The binder covers a mostly helical surface on a DUF2293 domain-containing protein from Brucellaceae, where exposed aromatic side chains lie among acidic ones and loops border the helices. The structures and outcomes that follow are computed by a structure prediction model, and real binding may differ.

The target sequence: MAVSAKRRKDIAQALTLLAPRMPFYDAEQIREAASAPHMRALTAQNAVRLAALAYIRHIYTDYDKLRDEGLDKDSALYWINDQVIEILNQWSATKLMSDSDHSIIP

The starting antibody Fv: VH: EVQLVESGGGLVQPDGSLRLSCAVSGYSDISRSIWNWIRQTPGKGLEWVASVLGFGILFYNPSVKGRITISRDGSKNTFYLQMNSLRAEDTAVYYCAKATRPRGHPALDVWGQGTLVTVSS VL: DIQLTQSPSSLSASVGDRVTITCRASKSIGTYRGSGLNWYQQKPGRAPKLLIYAASRLQSGVPSRFSGSGSGTDFTLTISSLQPEDFATYYCQQELTKPYTFGQGTKVEIK

Folding the sequences together gives this model.
Amino acid sequence: MAVSAKRRKDIAQALTLLAPRMPFYDAEQIREAASAPHMRALTAQNAVRLAALAYIRHIYTDYDKLRDEGLDKDSALYWINDQVIEILNQWSATKLMSDSDHSIIP
Amino acid sequence: EVQLVESGGGLVQPDGSLRLSCAVSGYSDISRSIWNWIRQTPGKGLEWVASVLGFGILFYNPSVKGRITISRDGSKNTFYLQMNSLRAEDTAVYYCAKATRPRGHPALDVWGQGTLVTVSS
Amino acid sequence: DIQLTQSPSSLSASVGDRVTITCRASKSIGTYRGSGLNWYQQKPGRAPKLLIYAASRLQSGVPSRFSGSGSGTDFTLTISSLQPEDFATYYCQQELTKPYTFGQGTKVEIK
Repeated sequence: MAVSAKRRKDIAQALTLLAPRMPFYDAEQIREAASAPHMRALTAQNAVRLAALAYIRHIYTDYDKLRDEGLDKDSALYWINDQVIEILNQWSATKLMSDSDHSIIP
Repeated sequence: EVQLVESGGGLVQPDGSLRLSCAVSGYSDISRSIWNWIRQTPGKGLEWVASVLGFGILFYNPSVKGRITISRDGSKNTFYLQMNSLRAEDTAVYYCAKATRPRGHPALDVWGQGTLVTVSS
Repeated sequence: DIQLTQSPSSLSASVGDRVTITCRASKSIGTYRGSGLNWYQQKPGRAPKLLIYAASRLQSGVPSRFSGSGSGTDFTLTISSLQPEDFATYYCQQELTKPYTFGQGTKVEIK
């Protein structure tokens, strides 16, 4: 299903505000993920936050390798914490680390 | 350089509540690391209680299910352990500790000096 | 859950002795990047201090007489020449999977 032009604009604006130094290629991938139909109930900001965190986890960390070796999801998240933080620092995405946003943790 | 100082321990009645604090100095943003509570008794030794990870993901030992909550406040550079419905077995020295990732391996590299919690029977 | 069992529970040794402490895990402690098995030293009335991480890596500021080895389920902490300041209790710990667990400790006493 297509997402509205307004929704896509809101997602793009949220991404720029939350992660101003994100590389263009990563931004394209995250905008597409945040536009998925299952994210429609989320605010644009929360959709971007969830999509960005999932993207970083799979693309820039050892998460998938750890899961393939038999670690459960929580154990893998514990081990990769610093890898995620490093990417967020490079993207100047400090607002993605706010405690008040934990309500969207799946 | 990084220092952790626990406070808030003391004597408490059974079924009572207590809030422990861990003040962090020498580290600029506590949301950027993993913070832990570990407790110690002669009978159970060292026991991991709870962790808060980046993005505020919260992990708990099943042994404290539903009675204990970890939280953090980045504006005060402090994290907390809220303890409710306390029992005699919760009597312990409580340590706060920072998990580091030297070369990507988790370890508890900085510890506070501990605060004693005594639950009278 | 991963249970850690240390041997011995206590030992007496003299300054200069080589001391070996073992930690056995109930399940393999293997990871893509090594082991999540750590060693700590604790003196009476004080917090634990990290000695060894990832089974064999020496923490910064820890004397080189401390070393760690092992993989899978069997791990060893060695003190090559015991010094007066090394009389303490030693714990192994795993941070591979929650609940994160500690061994019961090994007390090293002066003979």

Heavy-chain residues carry H:, light-chain residues carry L:, and target residues have no prefix. Numbering is sequential along each chain.

## Round 1: L:Lys98

What happens when L:lysine 98 to leucine takes a charge out of CDR-L3? The design ranks higher and becomes the running best. Lysine forms a salt bridge with Asp74. Leucine gives that up but still rests against Asp74, adding contact with Ser75 and a backbone hydrogen bond to it. Close fit may matter more here than pairing charges.

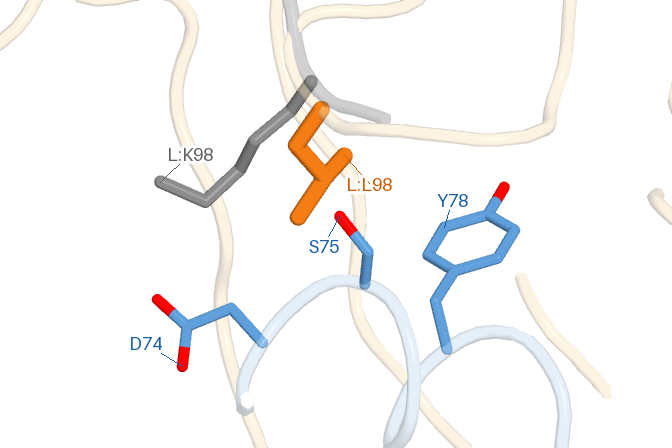
L:lysine 98 to leucine beside Asp74, Ser75 and Tyr78, with the old side chain gray, the new one orange and the target's residues blue. Only one of the repeated predictions is pictured each time, with dashes for its possible hydrogen bonds; the text goes by what most predictions agree on, which may be fewer bonds.

## Round 2: H:Leu53

How does CDR-H2 respond to H:leucine 53 to serine? Predicted affinity is about the same, so the running best stands. Leucine lies against Tyr78 and Asn81, whereas the small serine only grazes Asn81. That packing seems dispensable.

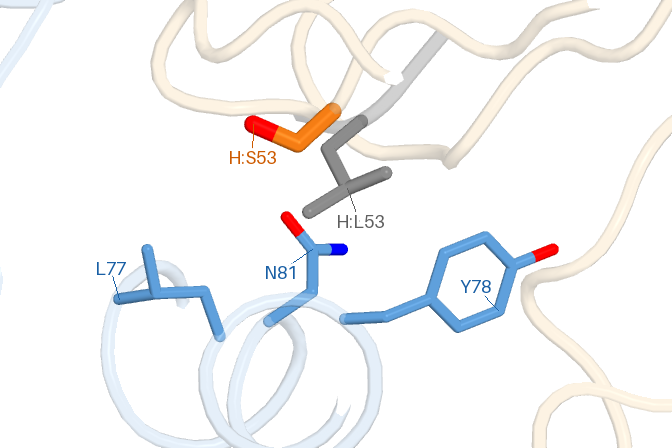
H:leucine 53 to serine near Leu77, Tyr78 and Asn81.

## Round 3: L:Arg33 and L:Thr97

What comes of L:arginine 33 to tyrosine in CDR-L1, with L:threonine 97 to glutamine in CDR-L3? The rank holds level, and neither is kept. Tyrosine replaces the salt bridge to Asp62 with hydrogen bonds to Asp62 and Gln83, and preserves contact with Trp79. Glutamine meets Ser75 as threonine does. The new polar contacts may compensate for the lost charge.

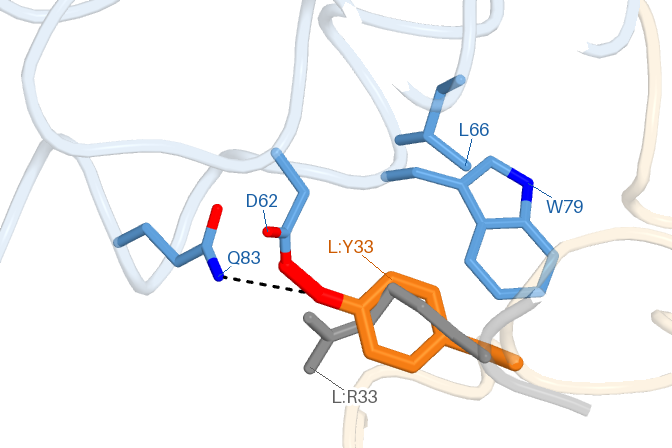
L:arginine 33 to tyrosine among Asp62, Leu66, Trp79 and Gln83.

## Round 4: L:Tyr32

What does L:tyrosine 32 to isoleucine do in CDR-L1? It leaves the rank about where it is and is set aside. Tyrosine hydrogen-bonds to Asp62 and lies along Lys65, Leu66 and Glu69. Isoleucine loses that bond and Leu66, but its backbone bonds to Glu69 and L:Arg33 picks up Leu66. The loop apparently manages without the ring.

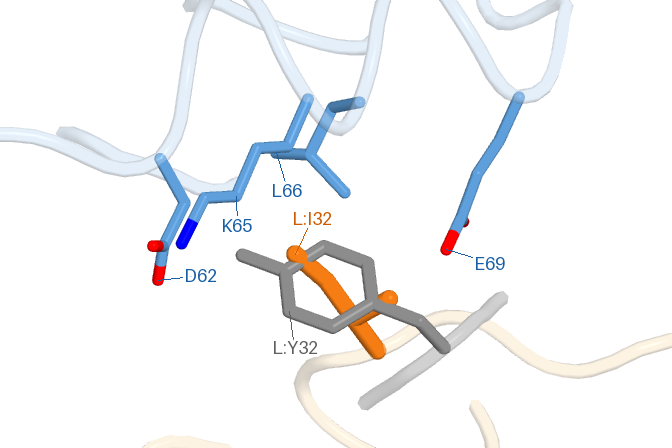
L:tyrosine 32 to isoleucine against Asp62, Lys65, Leu66 and Glu69.

## Round 5: H:Arg101 and L:Arg33

Suppose H:arginine 101 to lysine, in CDR-H3, accompanies L:arginine 33 to leucine: what follows? Predicted affinity scarcely moves, and the running best stays. The arginines form salt bridges with Asp82 and Asp62, respectively. Lysine makes a backbone hydrogen bond with Asp82 instead, while leucine stays against Asp62 and Trp79. Neither bridge looks essential while other contacts remain.

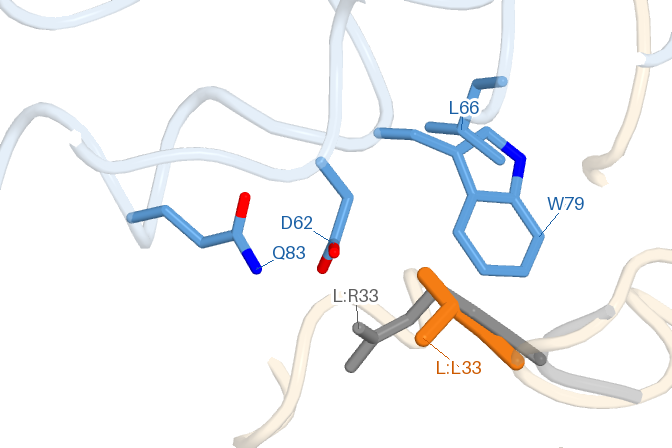
L:arginine 33 to leucine with Asp62, Leu66, Trp79 and Gln83.

## Round 6: L:Tyr32

What is the effect of L:tyrosine 32 to phenylalanine, which removes just a hydroxyl? The design ranks about the same and is not adopted. The hydrogen bond to Asp62 goes, but the ring still spans Asp62, Lys65, Leu66 and Glu69, with a backbone bond to Glu69. As with isoleucine, the hydroxyl appears optional.

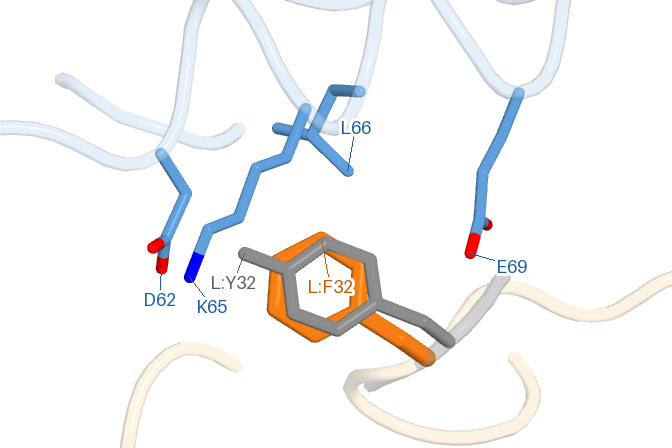
L:tyrosine 32 to phenylalanine alongside Asp62, Lys65, Leu66 and Glu69.

## Round 7: L:Glu95 and L:Thr97

How does CDR-L3 take L:glutamate 95 to serine together with L:threonine 97 to arginine? The rank is essentially unchanged, so both are dropped. Serine loses glutamate's hydrogen bond and packing with Tyr78 but keeps the backbone bond to Trp79. Arginine leaves Ser75 for Leu71 and the backbone of Gly70. Losses and gains may cancel.

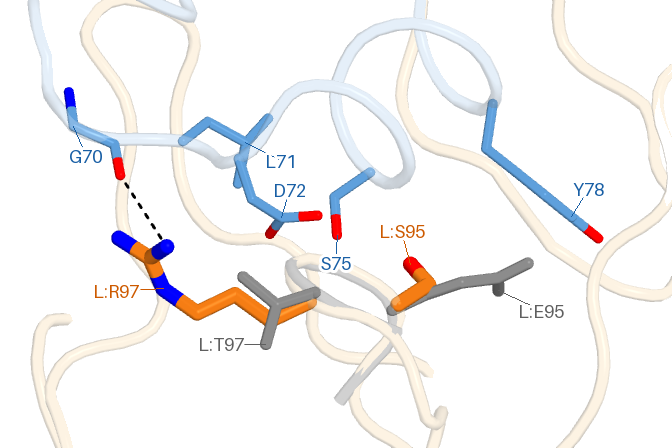
L:threonine 97 to arginine and L:glutamate 95 to serine near Gly70, Leu71, Asp72, Ser75 and Tyr78.

## Round 8: H:Leu53

Where does H:leucine 53 to tyrosine take the design? It ranks lower, and the running best remains. The ring leaves Tyr78, reaches Asp82 and Ile85, and hydrogen-bonds to the Asp82 backbone. But the pose shifts: H:Ile34 and H:Gly54 lose Asn81, and H:Phe55 loses Val84. Since serine is tolerated, excess bulk is the likely problem.

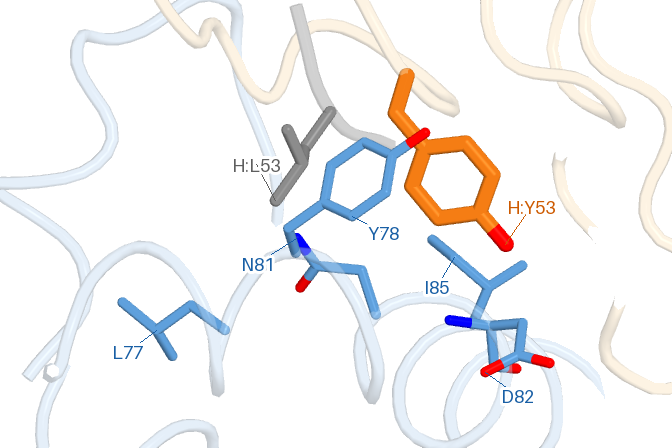
H:leucine 53 to tyrosine amid Leu77, Tyr78, Asn81, Asp82 and Ile85.

## Round 9: H:Arg101 and L:Arg33

What about H:arginine 101 to aspartate plus L:arginine 33 to aspartate? Predicted affinity is lower, and the pair is discarded. Both salt bridges vanish, with H:Asp101 hardly reaching Asp82 and L:Asp33 finding no stable partner. Round 5 loses those bridges without penalty, so repulsion from the target's acids or lost packing is the likelier cause. The cost cannot be divided between the mutations.

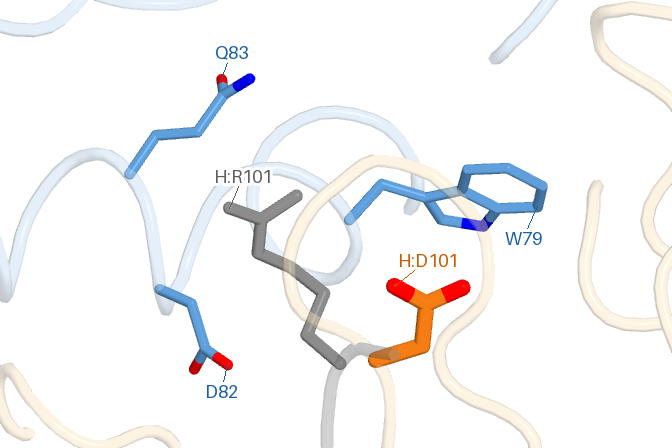
H:arginine 101 to aspartate opposite Trp79, Asp82 and Gln83.

## Round 10: H:Ser31 and L:Tyr100

What results from H:serine 31 to asparagine in CDR-H1, with L:tyrosine 100 to phenylalanine in CDR-L3? This design ranks higher, and both join the running best. Serine only brushes Ile85 and Met97, while the longer asparagine hydrogen-bonds to Asp99 and the Met97 backbone. Phenylalanine keeps tyrosine's contact with Tyr78. The new bonds are a plausible explanation, though neither mutation is tested alone.

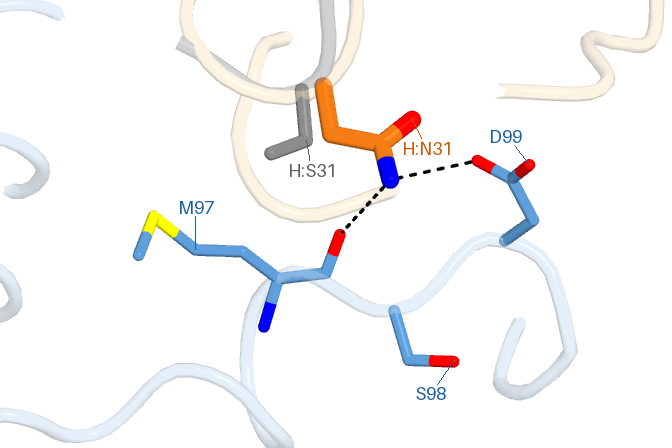
H:serine 31 to asparagine by Met97, Ser98 and Asp99.

## Round 11: H:Asn31 and L:Thr31

What if H:asparagine 31 to serine comes with L:threonine 31 to leucine in CDR-L1? The two designs rank about equally, and the running best keeps its place. Serine forfeits the bonds to Met97 and Asp99. Leucine trades threonine's contact with Leu66 for glancing ones with Glu69 and Leu71. Losing asparagine at so little apparent cost cautions against crediting it alone for round 10.

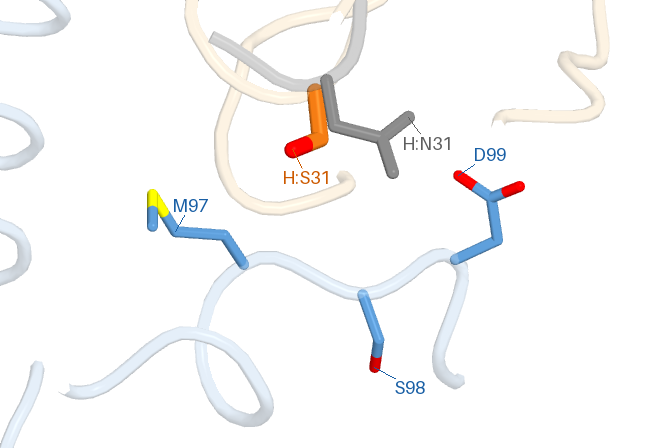
H:asparagine 31 to serine next to Met97, Ser98 and Asp99.

## Round 12: L:Leu98

How does L:leucine 98 to histidine fare? It ranks lower, so leucine stays. Histidine retains the contact with Asp74 and the backbone bond to Ser75, and even adds Tyr78. The contacts do not explain the decline, though a rigid, polar ring may fit less comfortably.

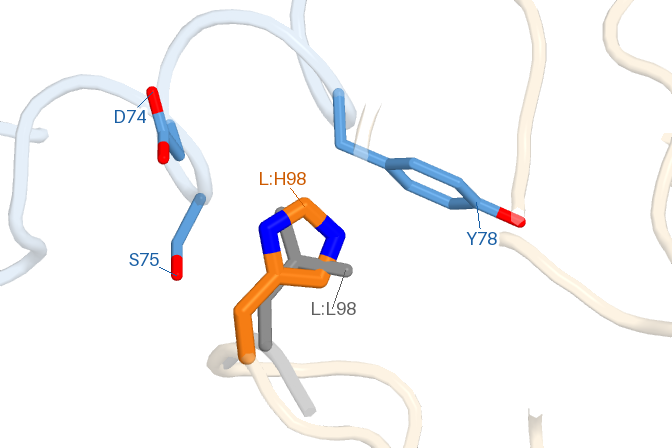
L:leucine 98 to histidine beside Asp74, Ser75 and Tyr78.

## Round 13: H:Gly56 and L:Phe100

What do H:glycine 56 to asparagine, in CDR-H2, and L:phenylalanine 100 to isoleucine bring? Predicted affinity stays much the same, and neither is carried forward. Glycine has only a backbone bond to His102, whereas asparagine engages Asp101, His102 and Ser103. Isoleucine still touches Tyr78. Meanwhile H:Asn31 loses Asp99, and H:Gly54 and H:Phe55 lose Asn81, perhaps offsetting the gains.

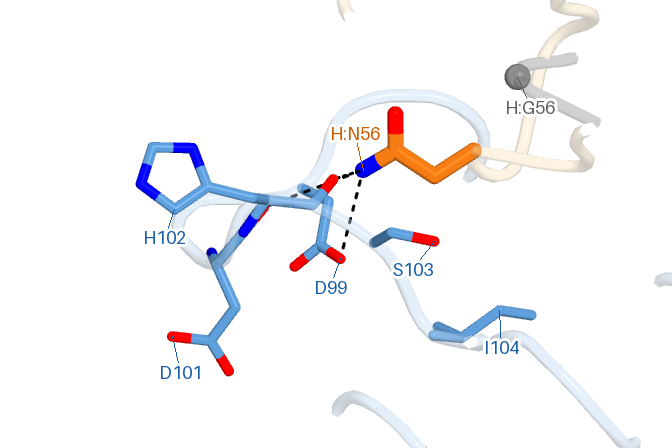
H:glycine 56 to asparagine near Asp99, Asp101, His102, Ser103 and Ile104.

## Round 14: L:Glu95 and L:Leu98

What follows from L:glutamate 95 to arginine with L:leucine 98 to valine? The design ranks far lower, leaving the running best in place. Both new residues keep the old contacts, arginine with Tyr78 and Trp79, valine with Asp74 and Ser75. However, H:Arg101 loses its bonds to the backbones of Tyr78 and Trp79. A long, positive side chain may displace it, but valine could also contribute.

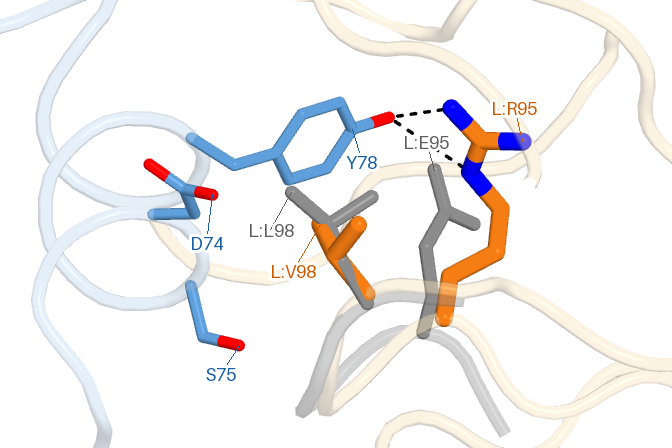
L:glutamate 95 to arginine and L:leucine 98 to valine with Asp74, Ser75 and Tyr78.

## Round 15: H:Arg32 and L:Tyr32

How do H:arginine 32 to leucine, in CDR-H1, and L:tyrosine 32 to phenylalanine combine? Predicted affinity is higher, making this the running best. Leucine exchanges arginine's hydrogen bond to Asn89 and contact with Met97 for packing against Thr94. Phenylalanine drops the Asp62 bond and gains Leu66. Nearby in CDR-H2, H:Phe55 leaves Asn81 for Arg49, Leu53 and Leu88, a more hydrophobic setting. Phenylalanine alone is neutral in round 6, which points toward leucine, although that comparison uses an earlier design.

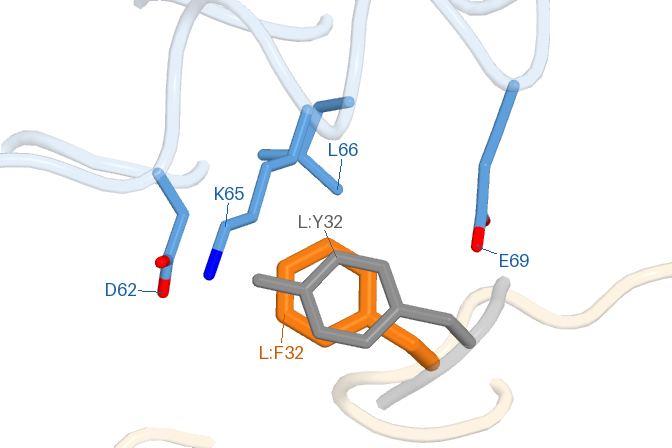
L:tyrosine 32 to phenylalanine facing Asp62, Lys65, Leu66 and Glu69.

## What the target asks of a binder

The overall best design comes from round 15 and carries H:Asn31, H:Leu32, L:Phe32, L:Leu98 and L:Phe100. It ranks far higher than the start, with moderate confidence in its predicted interface.

Its sequence: VH: EVQLVESGGGLVQPDGSLRLSCAVSGYSDINLSIWNWIRQTPGKGLEWVASVLGFGILFYNPSVKGRITISRDGSKNTFYLQMNSLRAEDTAVYYCAKATRPRGHPALDVWGQGTLVTVSS VL: DIQLTQSPSSLSASVGDRVTITCRASKSIGTFRGSGLNWYQQKPGRAPKLLIYAASRLQSGVPSRFSGSGSGTDFTLTISSLQPEDFATYYCQQELTLPFTFGQGTKVEIK

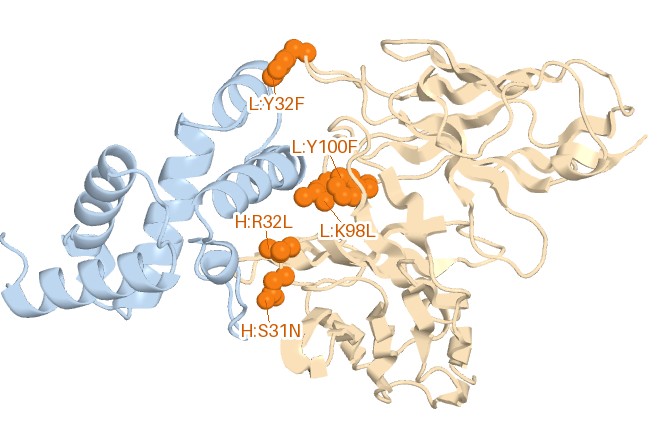
The whole final complex, with the target pale blue, the binder pale orange and side chains that differ from the start as orange spheres.

The predictions favor hydrophobic cover for the target's Tyr78 and Trp79, supplied by H:Ile34, H:Leu53, H:Phe59, H:Pro106, L:Leu96 and L:Phe100, with L:Glu95 adding hydrogen bonds. At Asp74 and Ser75, they prefer L:Leu98 to lysine or histidine, the clearest preference from single mutations.

On one flank, the favored design sets H:Phe55 against Leu53, Leu88, Leu96 and Met97, with H:Leu32 on Thr94 and H:Asn31 by Met97. On the other, L:Phe32 covers the helix from Asp62 to Glu69, where a hydrophobic side chain seems sufficient.

The predictions disfavor tyrosine's bulk in place of H:Leu53, aspartates replacing both H:Arg101 and L:Arg33 opposite the target's acids, and L:Arg95 combined with L:Val98. Extra contacts alone are a poor guide, especially when they come at the expense of those the neighboring residues already make.